A nanobody against a RelE/ParE family toxin

The target was a type II toxin-antitoxin system RelE/ParE family toxin from Bacteroidales.

Target sequence: MREVLISSSVSNKIDDLKDYLIFELKLSEEAAMRRIDRISDFLTSLHVSVDYPLCRFRKWRLLGYRCAVFEKRWVFAYELFEDGIIVKDMFHVSLLVE

Starting nanobody, numbered sequentially along the chain: QVQLVESGGGLVQAGDSLRLACAASGITLSSYSMGWFRQAPGKEREYIARINSKGSLKYYADSVKGRYTISRDNAKNTAYLQMNSLKPEDTANYYCAADSTNSFLTRESDYDYWGQGTQVTVSS

Structure prediction before any mutation:
């Protein structure tokens, strides 16, 4: 029963992803929305799921962030607080430095 | 005909609280994500909060985080915005909006239905 909050960075990146799917990848709006809906469902599931391990990426690990991975494609950095989690950022896995 | 009607605005003093309500007719809100926007005089409309249809995924703009709480009561077909520790800079016309997707989208163009707004004025 924990609340899931998303940051403005994540909210903006999800908006940008929708645009990318439609205008660059030429998906129909319906197909793009199905992809976005799956991301939203994944983020919602964090309110009941077991927490992911701390991020291996040094910057985020030092901040105490955990990294949730969706479909081996998207990484969501989040942190815990008393009554919930806040998702601080998201990145495509191809953009992360090991 | 779909209508969203905001209520609960008014004139208050800095530090006060207000609770805005957004009552819907013509649609069943349990299938909708709800957002709150505000527009201060001379400024662009600001996206300030969003809640998914189940109420488990939320967003708050940095300007209101920690002071505002979005909620919903699907049985009453109503969304709420609890505003605490109000400041003069919170003075604005507040709008609710409904989006038929379960996605977490923030743009004005993604919302299907809009209320006409309720004025909140916070005096120092």
């Amino acid at each position: 029963m924990r609340e899931v909050l998303i940051s403005s960075s994540v909210s903006n990146k999800i908006d940008d992803l929708k645009d990318y799917l439609i205008f660059e990848l030429k998906l129909s709006e319906e197909a793009a929305m199905r992809r976005i809906d799956r991301i939203s469902d994944f983020l919602t599931s964090l309110h009941v799921s077991v927490d992911y391990p701390l991020c291996r990426f040094r910057k985020w690990r030092l901040l105490g962030y955990r990294c949730a991975v969706f479909e081996k494609r998207w990484v969501f950095a989040y942190e815990l607080f008393e009554d919930g989690i806040i998702v601080k950022d998201m990145f495509h896995v191809s953009l992360l430095v090991e | 005909q779909v209508q969203l009607v905001e209520s609960g605005g008014g004139l208050v003093q800095a530090g006060d609280s207000l609770r805005l309500a957004c009552a819907a007719s013509g649609i069943t809100l349990s299938s909708y994500s709800m957002g709150w926007f505000r527009q201060a005089p001379g400024k662009e409309r600001e996206y300030i909060a969003r809640i998914n249809s189940k109420g488990s995924l939320k967003y708050y703009a940095d300007s209101v985080k920690g002071r505002y709480t979005i909620s919903r009561d699907n049985a009453k077909n109503t969304a709420y915005l609890q505003m605490n520790s109000l400041k003069p800079e919170d003075t604005a016309n507040y709008y609710c909006a409904a989006d038929s997707t379960n996605s977490f989208l923030t743009r004005e163009s993604d919302y299907d239905y809009w209320g006409q707004g309720t004025q909140v004025t916070v005096s120092s």

All structures and binding effects described here were computed, not measured.

Trial 1 made the substitutions N52->S in the binder's CDR2 and T101->S in its CDR3. N52 had hydrogen-bonded to target T44, and T101 had rested against target M33. The variant was predicted to bind more tightly and became the incumbent, the design to beat. S52 kept no steady contact and S101 only grazed target M33 and D37, but binder L105 and T106 gained packing on target I14 and D15, respectively. The smaller side chains may have let CDR3 settle closer, although this also brought binder D110 near the like-charged target E29.

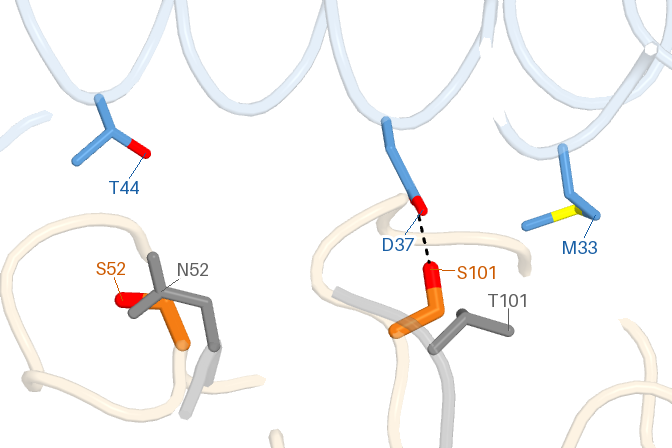
T101->S and N52->S near target M33, D37 and T44, with old side chains gray, new ones orange and target residues blue. In every panel, a dashed line is a polar contact in that particular model; the text counts only contacts that most of the models share.

Trial 2 tried L105->K and T106->Y in CDR3. L105 had lain against target I14, D15, K18 and M33, while T106 hydrogen-bonded to target D15 through both backbone and side chain. The result was a large predicted loss, and both were dropped. No reliable binding mode emerged. Lysine probably suited neither the hydrophobic patch nor the positive charge of target K18, and tyrosine may have been too bulky beside D15.

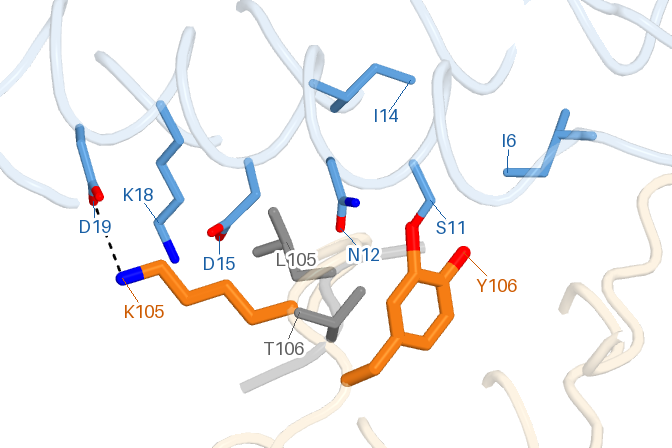
L105->K and T106->Y beside target I14, D15 and K18.

Trial 3 combined S56->G in CDR2 with T106->S. S56 had touched target H47 and shared a backbone hydrogen bond with target V4, and T106 still held target D15. The pair was expected to help and entered the incumbent. Glycine kept the backbone bond, which needs no side chain, and serine's hydroxyl preserved the bonding to D15. Both gave up some packing while binder L57 gained contact with target S40, so the contacts did not clearly explain the gain.

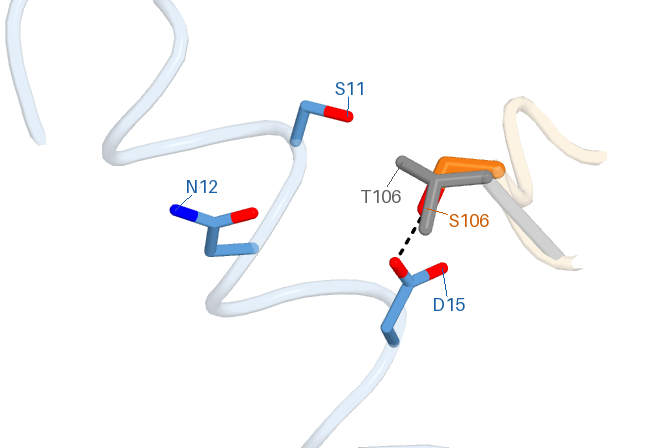
T106->S with target S11, N12 and D15.

Trial 4 introduced L57->E in CDR2 and S101->G in CDR3. L57 had nestled against target V4, S40 and L43, whereas S101 only skimmed target M33 and D37. This variant was expected to be a much weaker binder and was discarded. It could not be placed on the target with confidence. Burying a carboxylate against valine and leucine was a likely cost, though glycine may also have loosened CDR3.

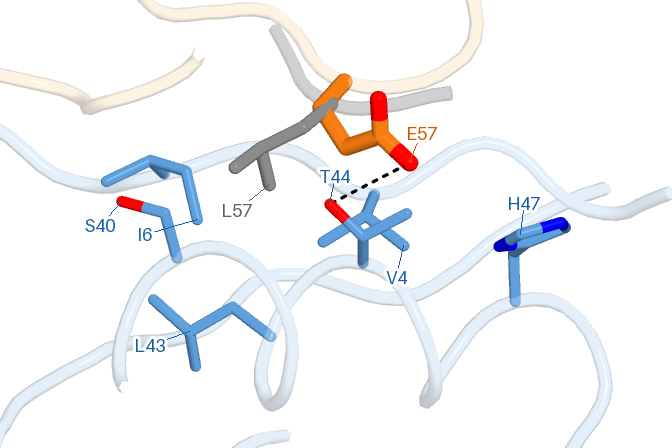
L57->E among target V4, I6, S40 and L43.

Trial 5 changed CDR2 with G56->D and K58->S. G56 had bonded to the backbone of target V4. K58 had made backbone bonds to target V4 and I6, packed on target E3 and L5, and formed a salt bridge with E3. Predicted binding became far weaker, so the incumbent stayed. No dependable complex was found. The pair removed a positive charge and added a negative one near E3, which plausibly disfavored pairing with this target strand.

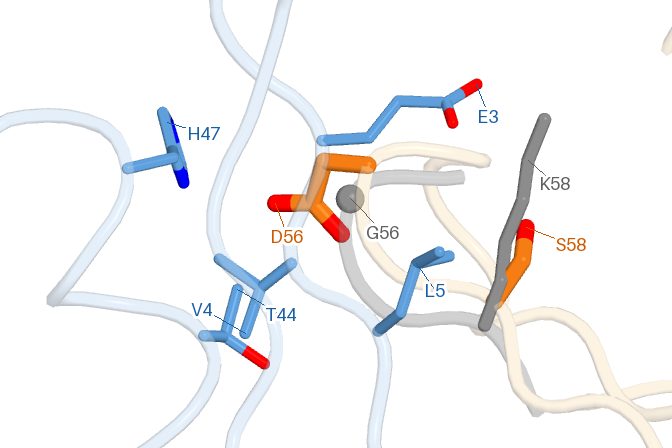
K58->S and G56->D, overlaid on the incumbent's pose, near target E3, V4 and L5.

Trial 6 paired Y59->I in CDR2 with R107->Y in CDR3. Y59 had covered target I6, S7 and S11, and R107 had touched target D15 and formed salt bridges with target D16 and D19. The substitutions were expected to hurt badly and were rejected. The modelled placement was too uncertain to yield contacts. Losing a broad ring, a charge complementary to the acidic helix, or both could have been responsible.

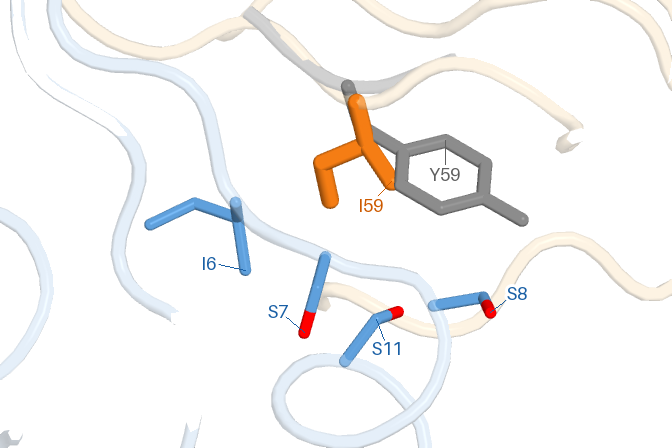
Y59->I beside target I6, S7, S8 and S11.

Trial 7 tested G56->M and, in CDR3, D99->K. G56 had offered only its backbone bond to target V4, and D99 had no steady partner on the target. A predicted gain made this the new incumbent. M56 kept the bond and packed on target M1 and H47, while K99 merely brushed target M33. Binder S101 and S103 gained hydrogen bonds to target D37, and binder L105 traded contact with target D15 for I36. Methionine's added packing was a plausible cause, but the charge reversal might also have helped near an acidic surface.

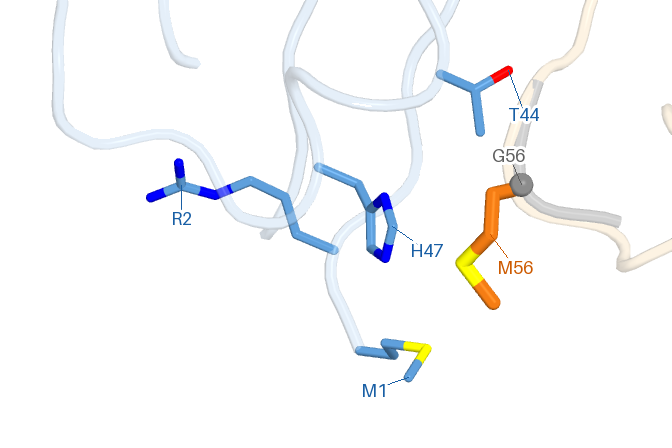
G56->M with target M1, R2, T44 and H47.

Trial 8 made S103->R and D110->F, both in CDR3. S103 had touched target I36 and hydrogen-bonded to the backbone and side chain of target D37. D110 had formed a salt bridge with target K18, while lying near target E29. The variant was predicted to bind far more weakly and was set aside. R103 formed a salt bridge with D37 and packed on target M33 and I36, while F110 simply leaned on K18. The new ion pair apparently could not repay the loss of serine's short hydrogen bonds and the original salt bridge.

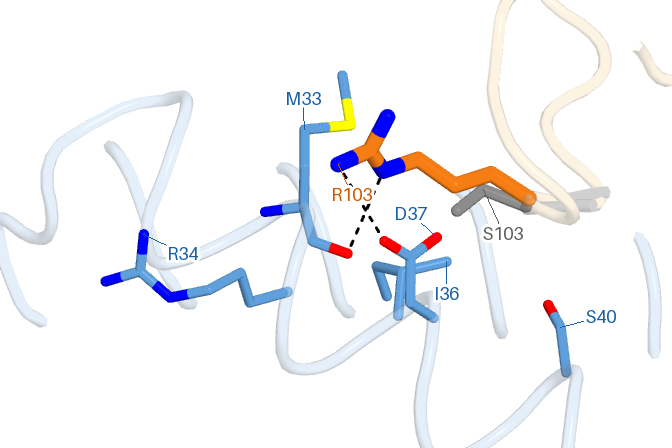
S103->R near target M33, I36 and D37.

Trial 9 tried S103->N with R107->Q. S103 had been bonded to target D37, and R107 paired with target D19. The predicted loss was large, and neither was kept. N103 still hydrogen-bonded to D37, but neutral Q107 hardly reached target D15 or D19, and binder D110 now lay near the like-charged D15. Losing the arginine's charge was a likely reason, though asparagine may also have fitted less neatly than serine.

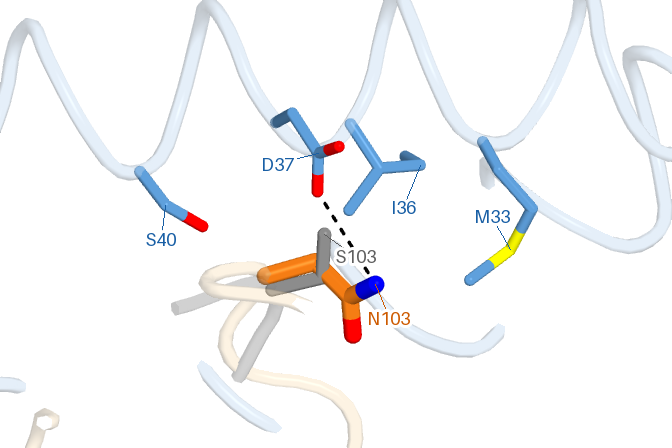
N103, from S103->N, beside target I36 and D37.

Trial 10 combined F104->W in CDR3 with D110->N. F104 had packed on target I6, and D110 had paired with target K18. The design was expected to be a weaker binder, leaving the incumbent in place. W104 added packing on target I14 and a backbone bond to target S40, and N110 reduced the salt bridge to a hydrogen bond. Binder S101 lost its bond to target D37 and binder S103 its contact with target I36, suggesting that the larger ring displaced neighboring loop residues.

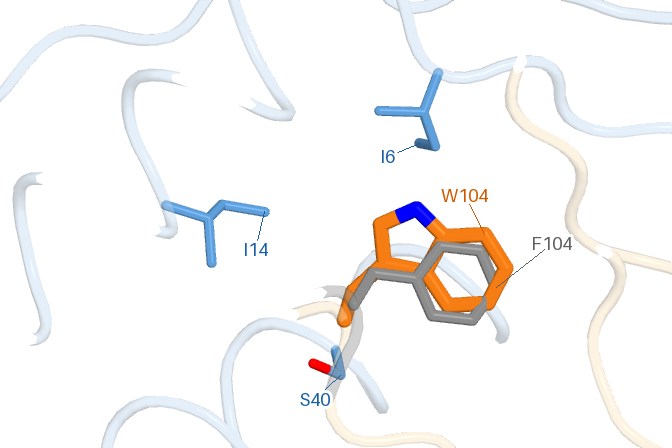
F104->W with target I6, I14 and S40.

Trial 11 introduced Y59->L and D110->Y. Y59 had spanned target I6, S7, S8 and S11, and D110 had its salt bridge to target K18. Together they were expected to hurt severely, and both were abandoned. L59 reached only I6 and S11, and Y110 packed on target D15 and K18 without a charge. Binder R107 gained a salt bridge to target D16, but this apparently did not offset the reduced coverage and the lost pairing with K18.

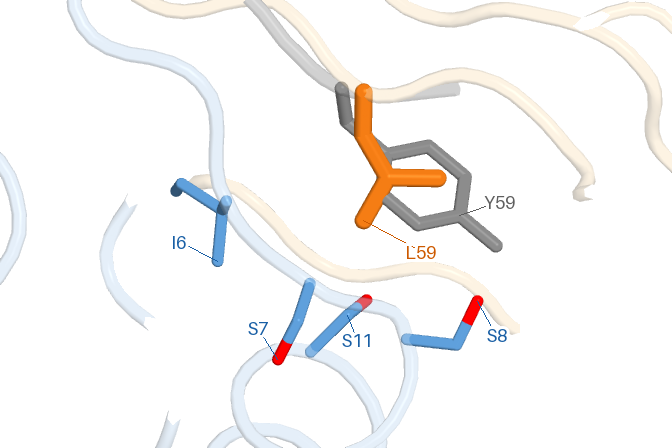
Y59->L against target I6, S7, S8 and S11.

Trial 12 tested S103->R with F104->Y. S103 had engaged target I36 and D37, and F104 target I6. Much weaker binding was predicted, so the incumbent held. R103 again formed a salt bridge with D37, and Y104 reached target I14 and hydrogen-bonded to target S11 and S40. However, binder L105 lost target I14 and binder framework residue Y60 lost target L5. Two enlarged neighbors may have gained their own contacts by disturbing the surrounding fit.

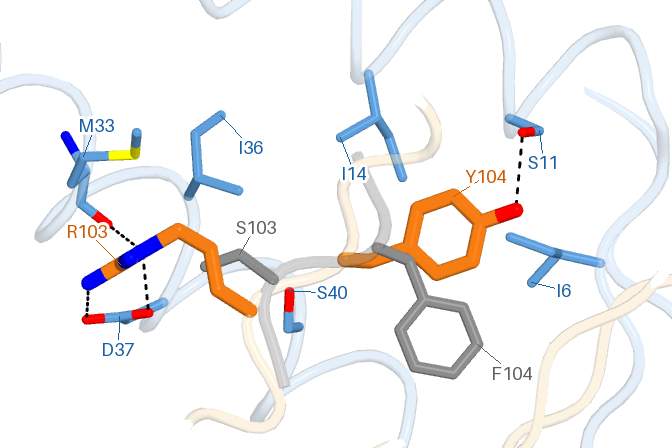
S103->R and F104->Y among target I6, S11, I14, I36 and D37.

Trial 13 paired Y59->F with F104->W. Both original rings had touched target I6, with Y59 also covering target S7, S8 and S11. The outcome was a steep predicted loss, and the pair was not retained. F59 kept only S8 and S11, while W104 spread over I6, S11 and target I14. Binder S101, S103 and L105 lost contacts with target D37, I36 and I14, respectively. Tryptophan again seemed to crowd its neighbors, although the missing tyrosine hydroxyl could also have mattered.

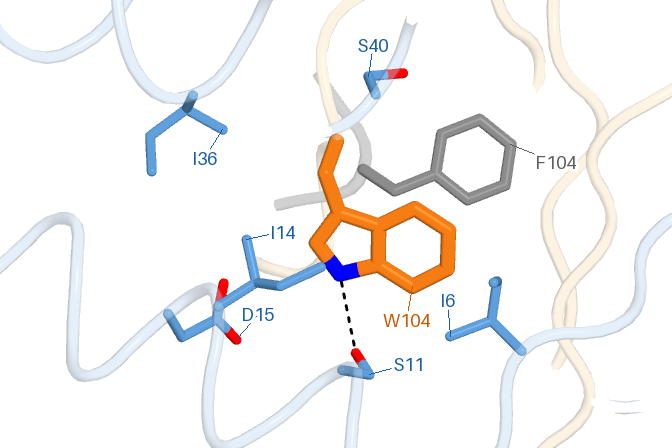
F104->W near target I6, S11, I14 and I36.

Trial 14 made L57->M and Y59->H. L57 had sat against target V4, S40 and L43, and Y59 against the target stretch from I6 to S8, plus S11. This design was predicted to bind more weakly and was passed over. M57 kept leucine's contacts and added I6, while H59 hydrogen-bonded to S8 but lost S7. Binder K58 and Y60 both lost their packing on target L5, so CDR2 may have sat less well along the strand.

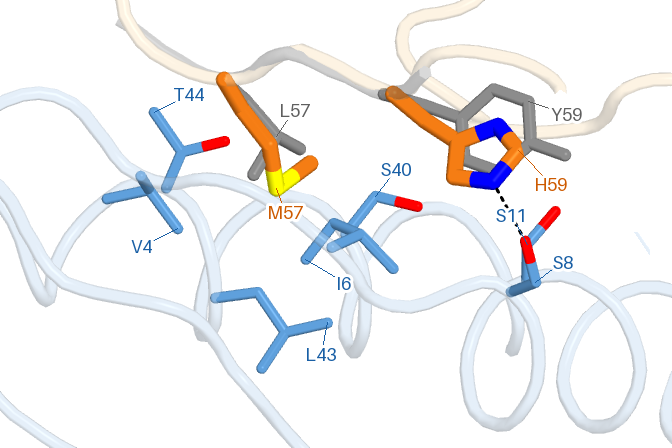
L57->M and Y59->H with target V4, I6, S8, S11 and L43.

Trial 15 tried Y59->N and R107->S. Y59 had covered target I6, S7, S8 and S11, and R107 had formed a salt bridge with target D19. The variant was expected to be a far weaker binder and was rejected. N59 made only a hydrogen bond to the backbone of I6, and S107 had no steady contact. These short polar side chains probably replaced neither the ring's surface nor the arginine's reach and charge.

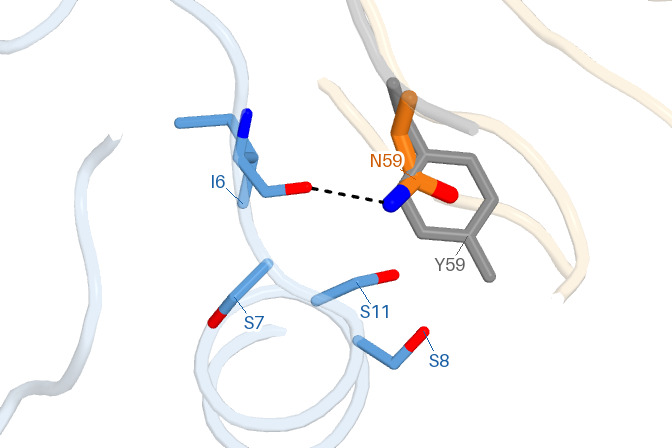
Y59->N beside target I6, S7, S8 and S11.

Trial 16 combined L57->M with L105->A. L57 had packed on target V4, S40 and L43, and L105 on target I14, K18, M33 and I36. A large predicted loss left the incumbent unchanged. M57 again added target I6 as binder K58 and Y60 lost target L5, and A105 scarcely touched the target. Leaving the hydrophobic patch between the target's helices unfilled was probably costly, though methionine's share could not be separated.

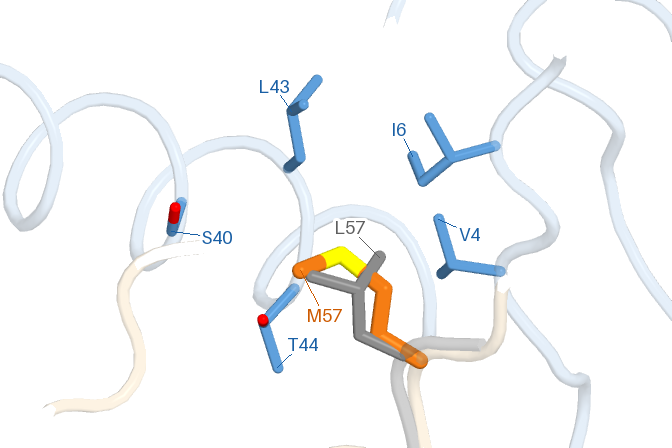
L57->M among target V4, I6, S40 and L43.

Trial 17 introduced L57->R and S106->L. L57 had occupied the patch at target V4, S40 and L43, and S106 had hydrogen-bonded to target D15. The pair was expected to hurt greatly and was discarded. No convincing bound arrangement was obtained. Each substitution plausibly mismatched its site, placing a charge on a hydrophobic surface or a hydrocarbon against a carboxylate.

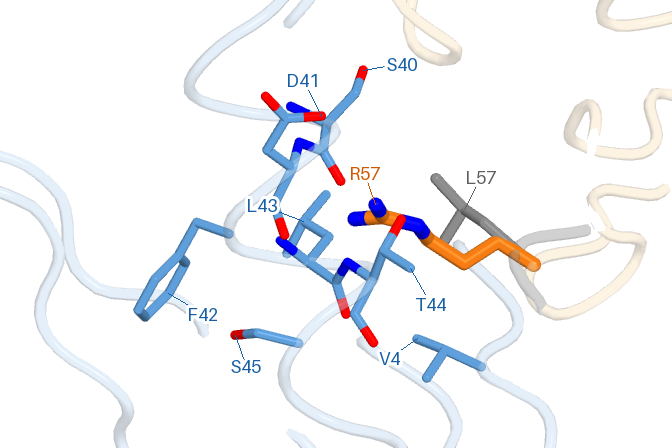
L57->R, overlaid on the incumbent's pose, near target V4, S40 and L43.

The best design overall came from trial 7 and carried N52->S, S56->M, D99->K, T101->S and T106->S. It was predicted to bind far more tightly than the starting nanobody, with a confidently modelled interface.

Final sequence: QVQLVESGGGLVQAGDSLRLACAASGITLSSYSMGWFRQAPGKEREYIARISSKGMLKYYADSVKGRYTISRDNAKNTAYLQMNSLKPEDTANYYCAAKSSNSFLSRESDYDYWGQGTQVTVSS

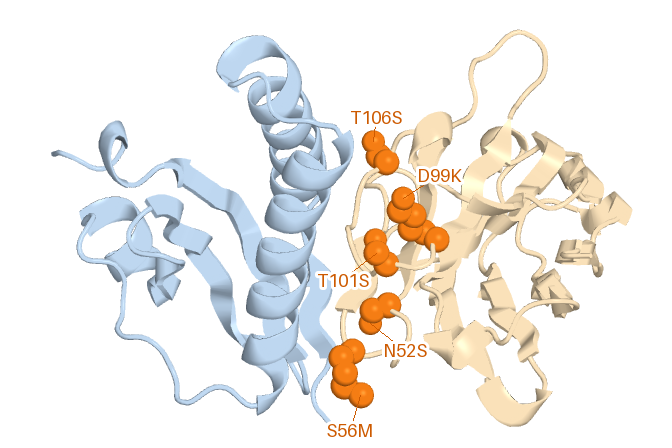
The final complex, with the target pale blue, the binder pale orange and side chains that differ from the start as orange spheres.

Because substitutions came in pairs, preferences at single positions remained inferences. Along the target's first strand, the predictions favored backbone pairing through binder positions 56 and 58, with methionine at 56 against target M1 and H47, and lysine at 58 opposite target E3. They favored leucine at 57 against target V4 and L43, and tyrosine at 59 across target I6, S7, S8 and S11.

In CDR3, the predictions favored small hydroxyl side chains at 101 and 103 for target D37, and at 106 for target D15. Phenylalanine at 104 and leucine at 105 supplied hydrophobic packing, while binder R107 and D110 complemented target D19 and K18. They argued against charges at 57 or 105, shrinking 105, enlarging 103, 104 or 106, replacing Y59, and giving up the salt bridges, even when a substitution made new contacts of its own.